Target, chloroplast 30S ribosomal protein 3 from Euglenaceae (possibly one domain of it): METNFIILRFLWLEKSIAVSLDYSVENNSFPLTEYYFWPQSDAWDDIRIFLENSTWITQSESIYLLNTLTEVINYWQDKNEHDLKNLENAIKLFTRVRFVNS

Starting design, a 94-residue minibinder: QDPDEITEVFEDPNDPDDIVIVELQLIRGEKEPFPPRYRKNYVLNGVPIDLGNGDYLLIRFQHLSDDPEKFRRKFREVLKKYGLGEVAEEILNQ

In silico complex, binder last:
């Protein structure tokens, strides 16, 4: 029902997973952050800092987003390979985020 | 017909930290206000380009390398691939 919401956007790569926060407006998605990389950098902490500095985002939504981010990172890290099949399985598991693979 | 959204990732097999991400999103018509956008060295995050017909192209371009000459070269090369060479020069202020 809500057409405007904050969503985690992931790039599913072989040696990393990258995440940004986007703002979804109807059928369009607008970036709020750059992509932050894991494990080469601490993407979880980068998203946490953005959420803490974003007073317009409720604490409840921030906690939900960070918990979801933790789950997706752990799922990606637990795979031996990061091929299309494992991405398709992640998409089925995490229906409230966006995955991109070009 | 243009694609509504394209994402490409360019990696250097000899330097895994040299990653380029480009995302192009076509926004059709005057439907909603643009969100805040961000520009810094090596990152363009949702820069809107007015296409002159009521449509906009949003550009996200991110280069992880901190080499400014490499960034400018990659930015030009990648945007030229999509026919945006003149847009790239306008953004780089050349």
């Amino acid at each position: 029902m809500e057409t405007n919401f904050i969503i985690l956007r992931f790039l599913w790569l072989e040696k990393s997973i990258a995440v940004s926060l986007d703002y979804s407006v109807e059928n369009n998605s607008f970036p709020l952050t750059e992509y932050y990389f894991w494990p080469q950098s601490d993407a979880w902490d980068d998203i946490r800092i953005f959420l803490e500095n974003s007073t317009w985002i409720t604490q409840s939504e921030s906690i939900y987003l960070l918990n979801t981010l933790t789950e997706v990172i752990n799922y990606w890290q637990d795979k031996n390979e990061h091929d299309l099949k494992n991405l398709e399985n992640a998409i089925k598991l995490f229906t409230r985020v966006r995955f991109v693979n070009s | 017909q243009d694609p509504d959204e394209i994402t490409e990732v360019f990696e250097d097999p000899n330097d895994p930290d040299d990653i380029v991400i480009v995302e192009l999103q076509l926004i059709r018509g005057e439907k909603e206000p643009f969100p805040p956008r961000y520009r810094k060295n090596y990152v363009l995050n949702g820069v809107p380009i007015d296409l002159g017909n009521g449509d906009y192209l949003l550009i996200r371009f991110q280069h992880l390398s901190d080499d400014p000459e490499k960034f400018r070269r990659k930015f030009r090369e990648v945007l030229k691939k999509y026919g945006l060479g003149e847009v790239a020069e306008e953004i780089l202020n050349q």

The site is a stretch of target strands and loops, with charged Arg9, Asp22 and Glu34 among nonpolar and aromatic Leu11, Phe30, Pro31, Tyr35 and Phe37. The binder meets it mainly with four strands. All structures and binding outcomes here come from computation, not measurement.

Each round changes the baseline, the best design so far. Residues belong to the binder unless labelled as the target's.

## Round 1

Problem: What follows from aspartate in place of loop residue Glu32 and tyrosine in place of strand residue Leu58?

Solution: The variant is a poorer predicted binder. Position 32 makes no steady contact either way. Leu58 rests against target Phe30, whereas tyrosine loses that contact and the binder shifts, suggesting the larger ring fits badly.

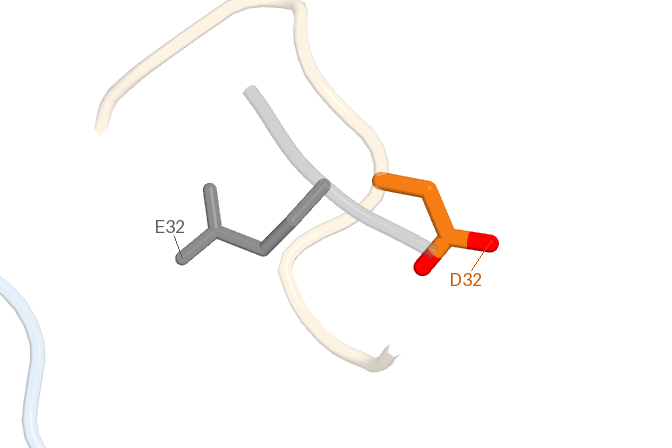
Aspartate in place of Glu32, the old binder overlaid on the new pose, with old side chains gray, new ones orange and target residues blue, though none is near enough to appear here. In every panel, a dashed line is a polar contact in that particular model; the text counts only contacts that most of the models share.

## Round 2

Problem: How does the design fare with alanine in place of Glu8 and valine in place of Arg60, both on strands?

Solution: A poorer predicted binder results. Glu8 only grazes the target, but Arg60 forms a salt bridge with target Asp22 and hydrogen bonds with target Ser20 and Tyr35. Short, nonpolar valine can make none of these, the likelier cause.

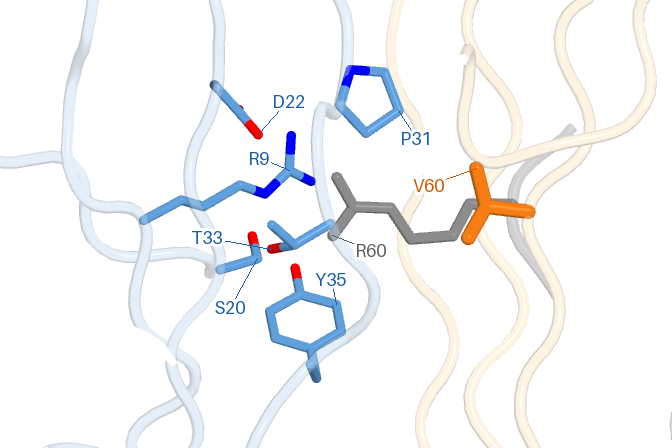
Valine in place of Arg60, with target Ser20, Asp22 and Tyr35.

## Round 3

Problem: On the strands, what about isoleucine in place of Glu8, serine in place of Gln25 and glutamine in place of Arg60?

Solution: This is a far poorer predicted binder. Serine loses Gln25's hydrogen bond to the backbone of target Ser29. Gln60 still lies against target Pro31 but gives up arginine's polar contacts, and Ile8 holds nothing. The losses probably compound.

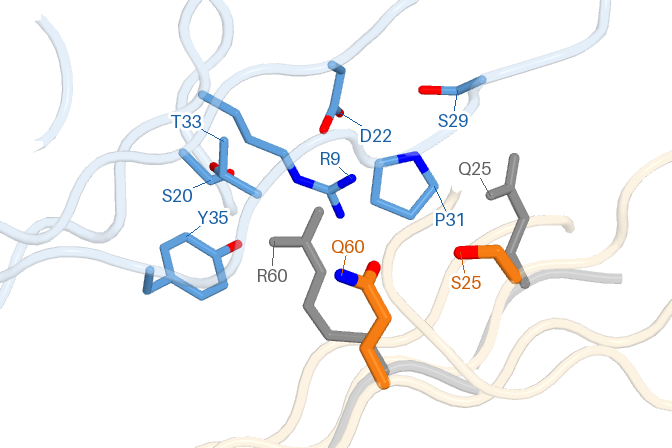
Glutamine in place of Arg60 and serine in place of Gln25, with target Asp22, Ser29 and Pro31.

## Round 4

Problem: What comes of aspartate in place of both Glu5 and Glu8, and proline in place of Glu23, all on strands?

Solution: They give a far poorer predicted binder, with no reliable pose. In the baseline, Glu5 and Glu23 both pair with target Arg9. Aspartate shortens one partner, while proline removes the other's charge and may disrupt its strand.

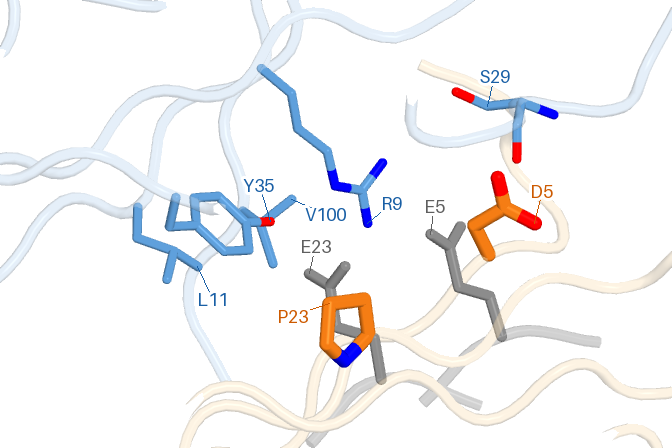
Proline in place of Glu23 and aspartate in place of Glu5, overlaid on the earlier pose, with target Arg9 and Tyr35.

## Round 5

Problem: What if the strands carry tyrosine in place of Gln25, serine in place of Val43 and isoleucine in place of Gln62?

Solution: The design is a far poorer predicted binder and cannot be placed with confidence. The two glutamines hydrogen-bond to the target backbone at Ser29 and Tyr35, and Val43 sits against target Glu34. Isoleucine's side chain cannot hydrogen-bond, but any of the three substitutions could be responsible.

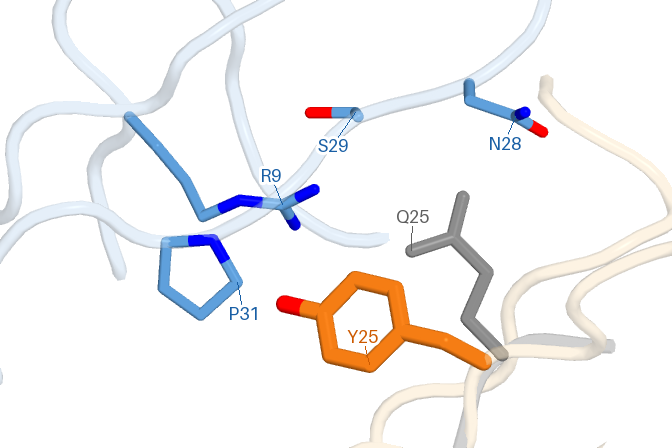
Tyrosine in place of Gln25, with target Arg9, Ser29 and Pro31.

## Round 6

Problem: How do lysine in place of Glu23, glutamine in place of Asn45 and phenylalanine in place of Leu58 affect the strands' fit?

Solution: The outcome is a far poorer predicted binder whose position is uncertain. Lysine puts a positive charge where Glu23 pairs with target Arg9, inviting repulsion. The other two enlarge side chains already touching target Pro31 and Phe30 and may crowd them.

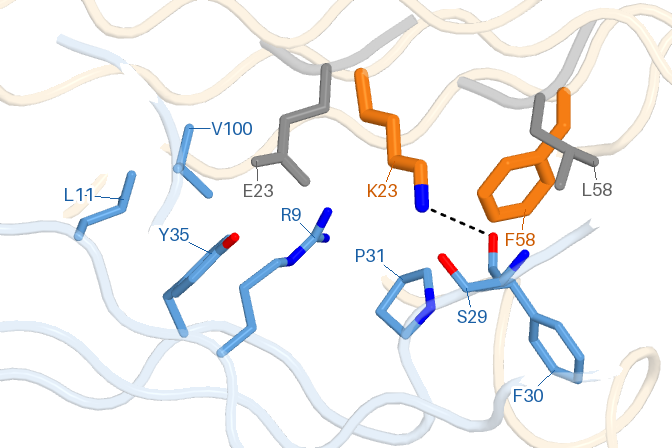
Lysine in place of Glu23 and phenylalanine in place of Leu58, with target Arg9, Phe30 and Tyr35.

## Round 7

Problem: What happens with arginine in place of strand residue Gln25 and phenylalanine in place of loop residue Glu30?

Solution: The pair makes a better predicted binder and becomes the baseline. Arg25 keeps the hydrogen bond to target Ser29, packs against target Pro31 and adds a salt bridge to target Asp22, despite the like charge of target Arg9 nearby. Where Glu30 had no steady partner, the binder's Phe30 meets the target's Phe30. The pose shifts, and either substitution may contribute.

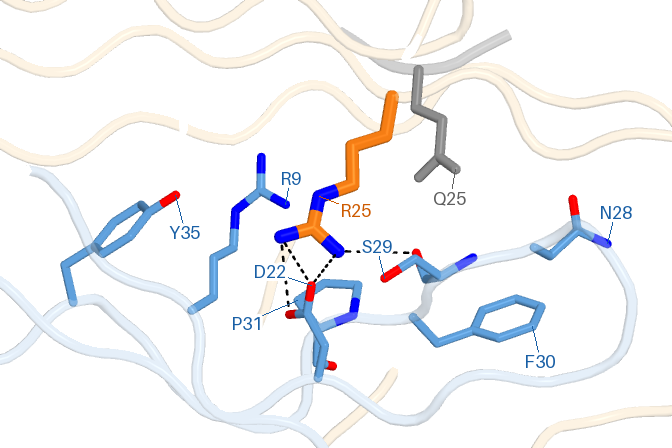
Arginine in place of Gln25, with target Arg9, Asp22, Ser29 and Pro31.

## Round 8

Problem: What is the effect of alanine in place of Ile21 and valine in place of Leu58 on the strands, with methionine in place of loop residue Tyr38?

Solution: Together they yield a poorer predicted binder. Ile21 covers target Leu11, Tyr35 and Phe37, and alanine reaches none of them. Val58 only brushes target Pro31. Met38 trades target Leu32 for target Tyr23 and Trp56, apparently without repaying the lost packing.

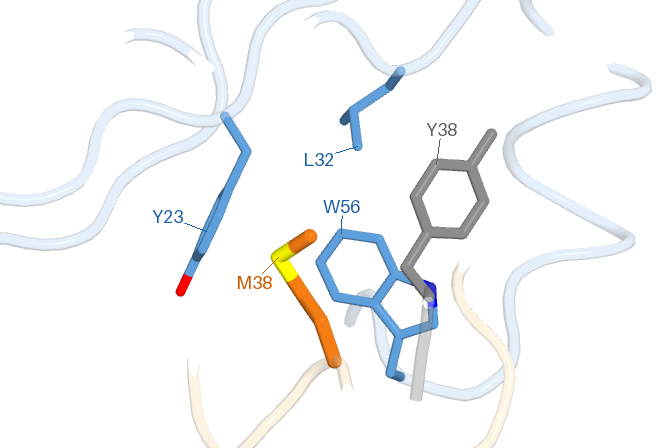
Methionine in place of Tyr38, the old binder overlaid on the new pose, with target Tyr23, Leu32 and Trp56.

## Round 9

Problem: What about proline in place of Phe30, isoleucine in place of strand residue Asn45 and arginine in place of helix residue Lys81?

Solution: Predicted binding is about the same, so the baseline stays. Pro30 scarcely touches the target, though Pro35 now meets target Phe30 and may compensate. Ile45 keeps target Thr33 but loses target Pro31, and position 81 stays clear. A ring of phenylalanine's kind at 30 seems dispensable.

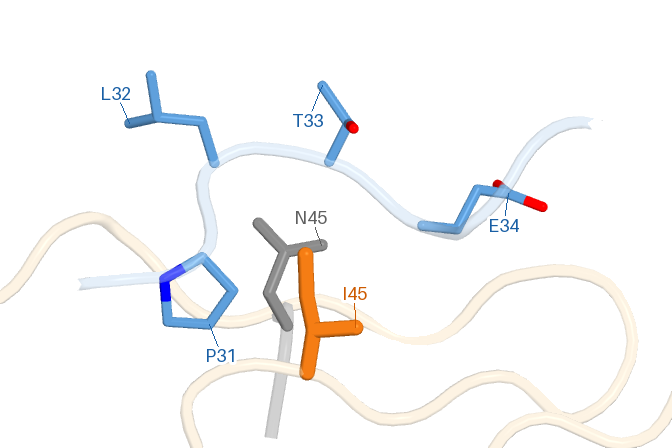
Isoleucine in place of Asn45, with target Pro31 and Thr33.

## Round 10

Problem: How does threonine in place of Arg25 fare alongside alanine in place of Phe30?

Solution: It leaves a poorer predicted binder. Threonine is short and uncharged, losing the salt bridge to target Asp22 and the hydrogen bond to target Ser29. Alanine loses target Phe30. Given round 9, arginine is probably the greater loss.

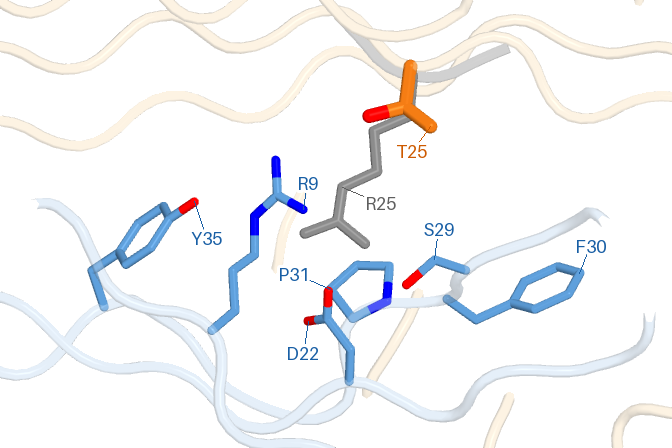
Threonine in place of Arg25, with target Asp22, Ser29 and Pro31.

## Round 11

Problem: What follows from glutamate in place of loop residue Pro13, aspartate in place of Arg25 and glutamine in place of Phe30?

Solution: This variant is a poorer predicted binder. Position 13 still skims target Lys15, and Gln30 still lies against target Phe30. Asp25 loses all of arginine's contacts and shares the charge of target Asp22, making it the main suspect.

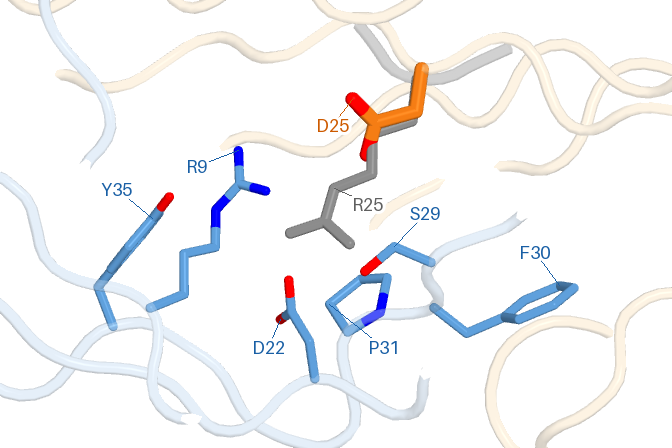
Aspartate in place of Arg25, with target Arg9, Asp22 and Ser29.

## Round 12

Problem: What results from asparagine in place of Glu23 and leucine in place of both strand residue Ile27 and loop residue Phe34?

Solution: A far poorer predicted binder emerges. Leu27 preserves the packing against target Asn28 and Phe30, but Leu34 no longer reaches that ring. Neutral Asn23 loses both the salt bridge to target Arg9 and the hydrogen bond to target Tyr35, again suggesting that Glu23 matters.

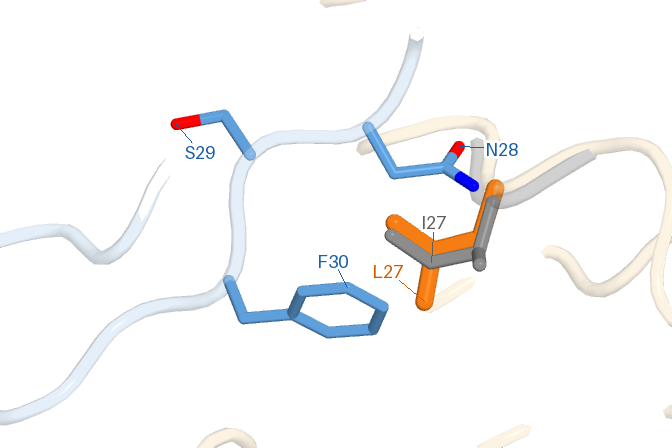
Leucine in place of Ile27, with target Asn28 and Phe30.

## Round 13

Problem: What about threonine in place of Arg25, glycine in place of Ile27 and proline in place of Phe30?

Solution: The three produce a far poorer predicted binder. Thr25 and Pro30 make no steady contact, Gly27 only grazes target Asn28, and the pose shifts. The drop exceeds that of round 10, plausibly because position 27 also stops covering target Phe30.

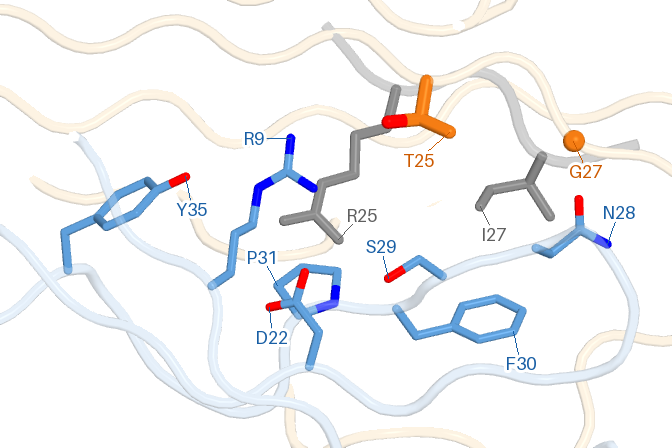
Threonine in place of Arg25 and glycine in place of Ile27, with target Asp22, Asn28 and Phe30.

## Round 14

Problem: How does the design respond to valine in place of both Ile27 and Asn45, with leucine in place of loop residue Pro36?

Solution: It is a better predicted binder, and all three carry into the baseline. Val27 retains target Asn28 and Phe30, while position 36 has no steady contact. Val45 adds target Glu34 to its packing against target Pro31 and Thr33, and Val43 and Leu58 regain target Glu34 and Phe30. Compact, strand-favoring valine may seat the sheet better, though no substitution is isolated.

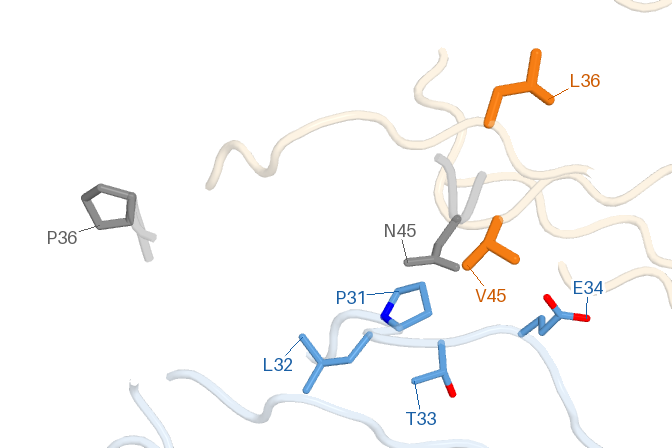
Valine in place of Asn45 and leucine in place of Pro36, with target Pro31, Thr33 and Glu34.

## Round 15

Problem: What comes of arginine in place of loop residue Leu64 and lysine in place of helix residue Glu77?

Solution: Predicted binding hardly changes, and neither is kept. Arginine lies against target Phe37 as leucine does, perhaps using its long aliphatic stem. Position 77 stays off the interface. Asp2 loses its salt bridge to target Arg98 without evident cost.

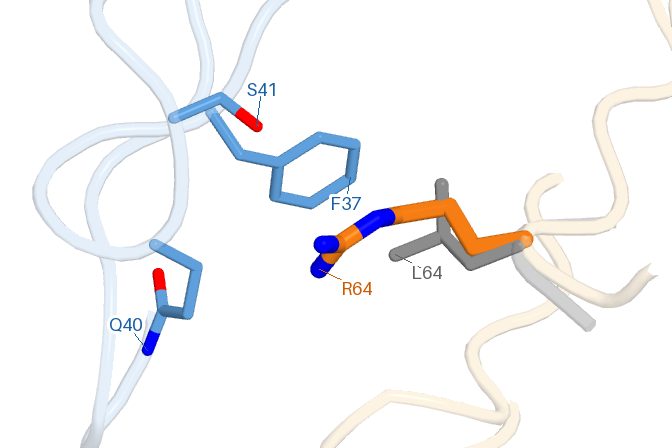
Arginine in place of Leu64, with target Phe37.

## Round 16

Problem: What happens with glutamate in place of Arg25 and, in the loops, lysine in place of Asp2 and histidine in place of Arg37?

Solution: These charge changes make a poorer predicted binder. Glu25 keeps a hydrogen bond to target Ser29 but cannot pair with target Asp22. Lys2 forfeits the bridge to target Arg98, His37 loses only glancing contacts, and the pose shifts. Losing Arg25 probably matters most.

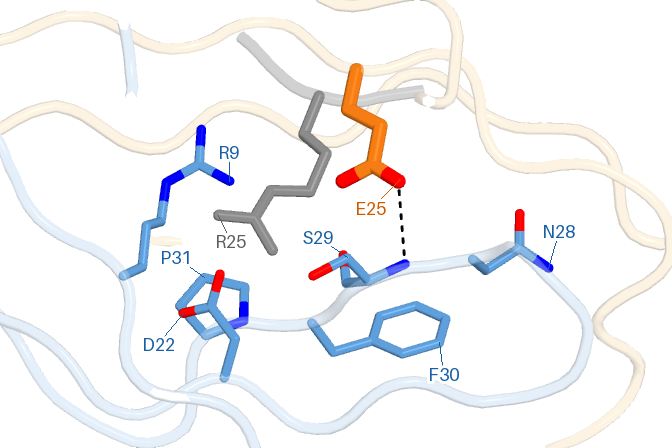
Glutamate in place of Arg25, with target Arg9, Asp22 and Ser29.

## Round 17

Problem: What about phenylalanine in place of loop residue Pro33 and, in the helices, leucine in place of Phe75 and glutamate in place of Gly85?

Solution: The variant is neither a better nor a poorer predicted binder to any clear degree, so the baseline stands. None of these positions steadily touches the target, before or after.

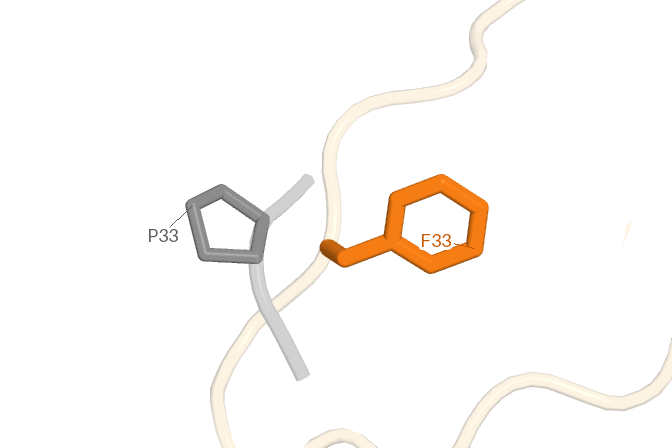
Phenylalanine in place of Pro33, with no target residue near enough to show.

## Round 18

Problem: What follows from tyrosine in place of Val9 and asparagine in place of Gln62 on the strands, with isoleucine in place of loop residue Arg39?

Solution: The result is a far poorer predicted binder. Tyr9 keeps target Leu11 and adds target Leu13, Asn62 retains glutamine's contacts with target Glu34 and Tyr35, and position 39 has none. The contacts do not explain the drop.

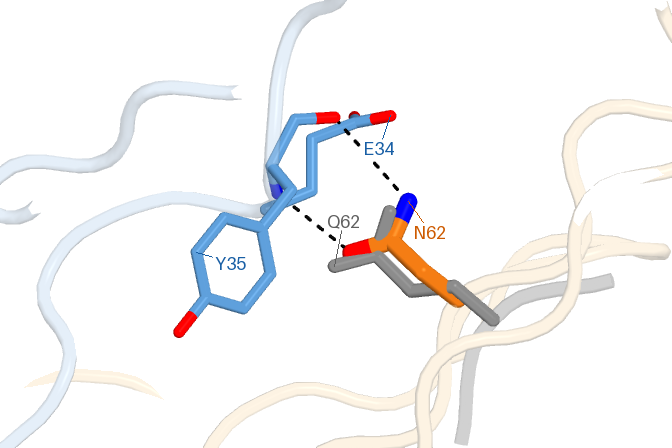
Asparagine in place of Gln62, with target Glu34 and Tyr35.

## What the target wants

The best design comes from round 14 and carries Arg25, Val27, Phe30, Leu36 and Val45. It is a far better predicted binder than the start, with a confidently modelled interface.

Final sequence: QDPDEITEVFEDPNDPDDIVIVELRLVRGFKEPFPLRYRKNYVLVGVPIDLGNGDYLLIRFQHLSDDPEKFRRKFREVLKKYGLGEVAEEILNQ

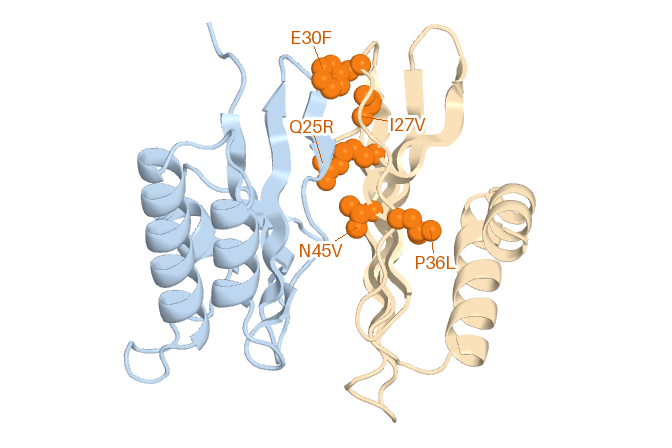
The final complex, target pale blue and binder pale orange, with side chains that differ from the start as orange spheres.

The predictions favor matched charges along the binder's strands: glutamates at 5 and 23 for target Arg9, and arginine at 25 for target Asp22 and Ser29. Arg60 and Gln62 supply hydrogen bonds to the target backbone at Thr33 and Tyr35.

Around these, they favor nonpolar side chains of modest size. Ile21 covers target Leu11, Tyr35 and Phe37, Val43 and Val45 lie along the target stretch from Pro31 to Glu34, and Val27 and Leu58 meet target Phe30. Loop positions 30 and 64 appear more tolerant.

Since substitutions always come in groups, individual effects remain inferences. The predictions argue against removing Glu23's charge, short or acidic residues at 25, replacing Arg60, stripping side chains from 21 or 27, and aromatic rings at 58.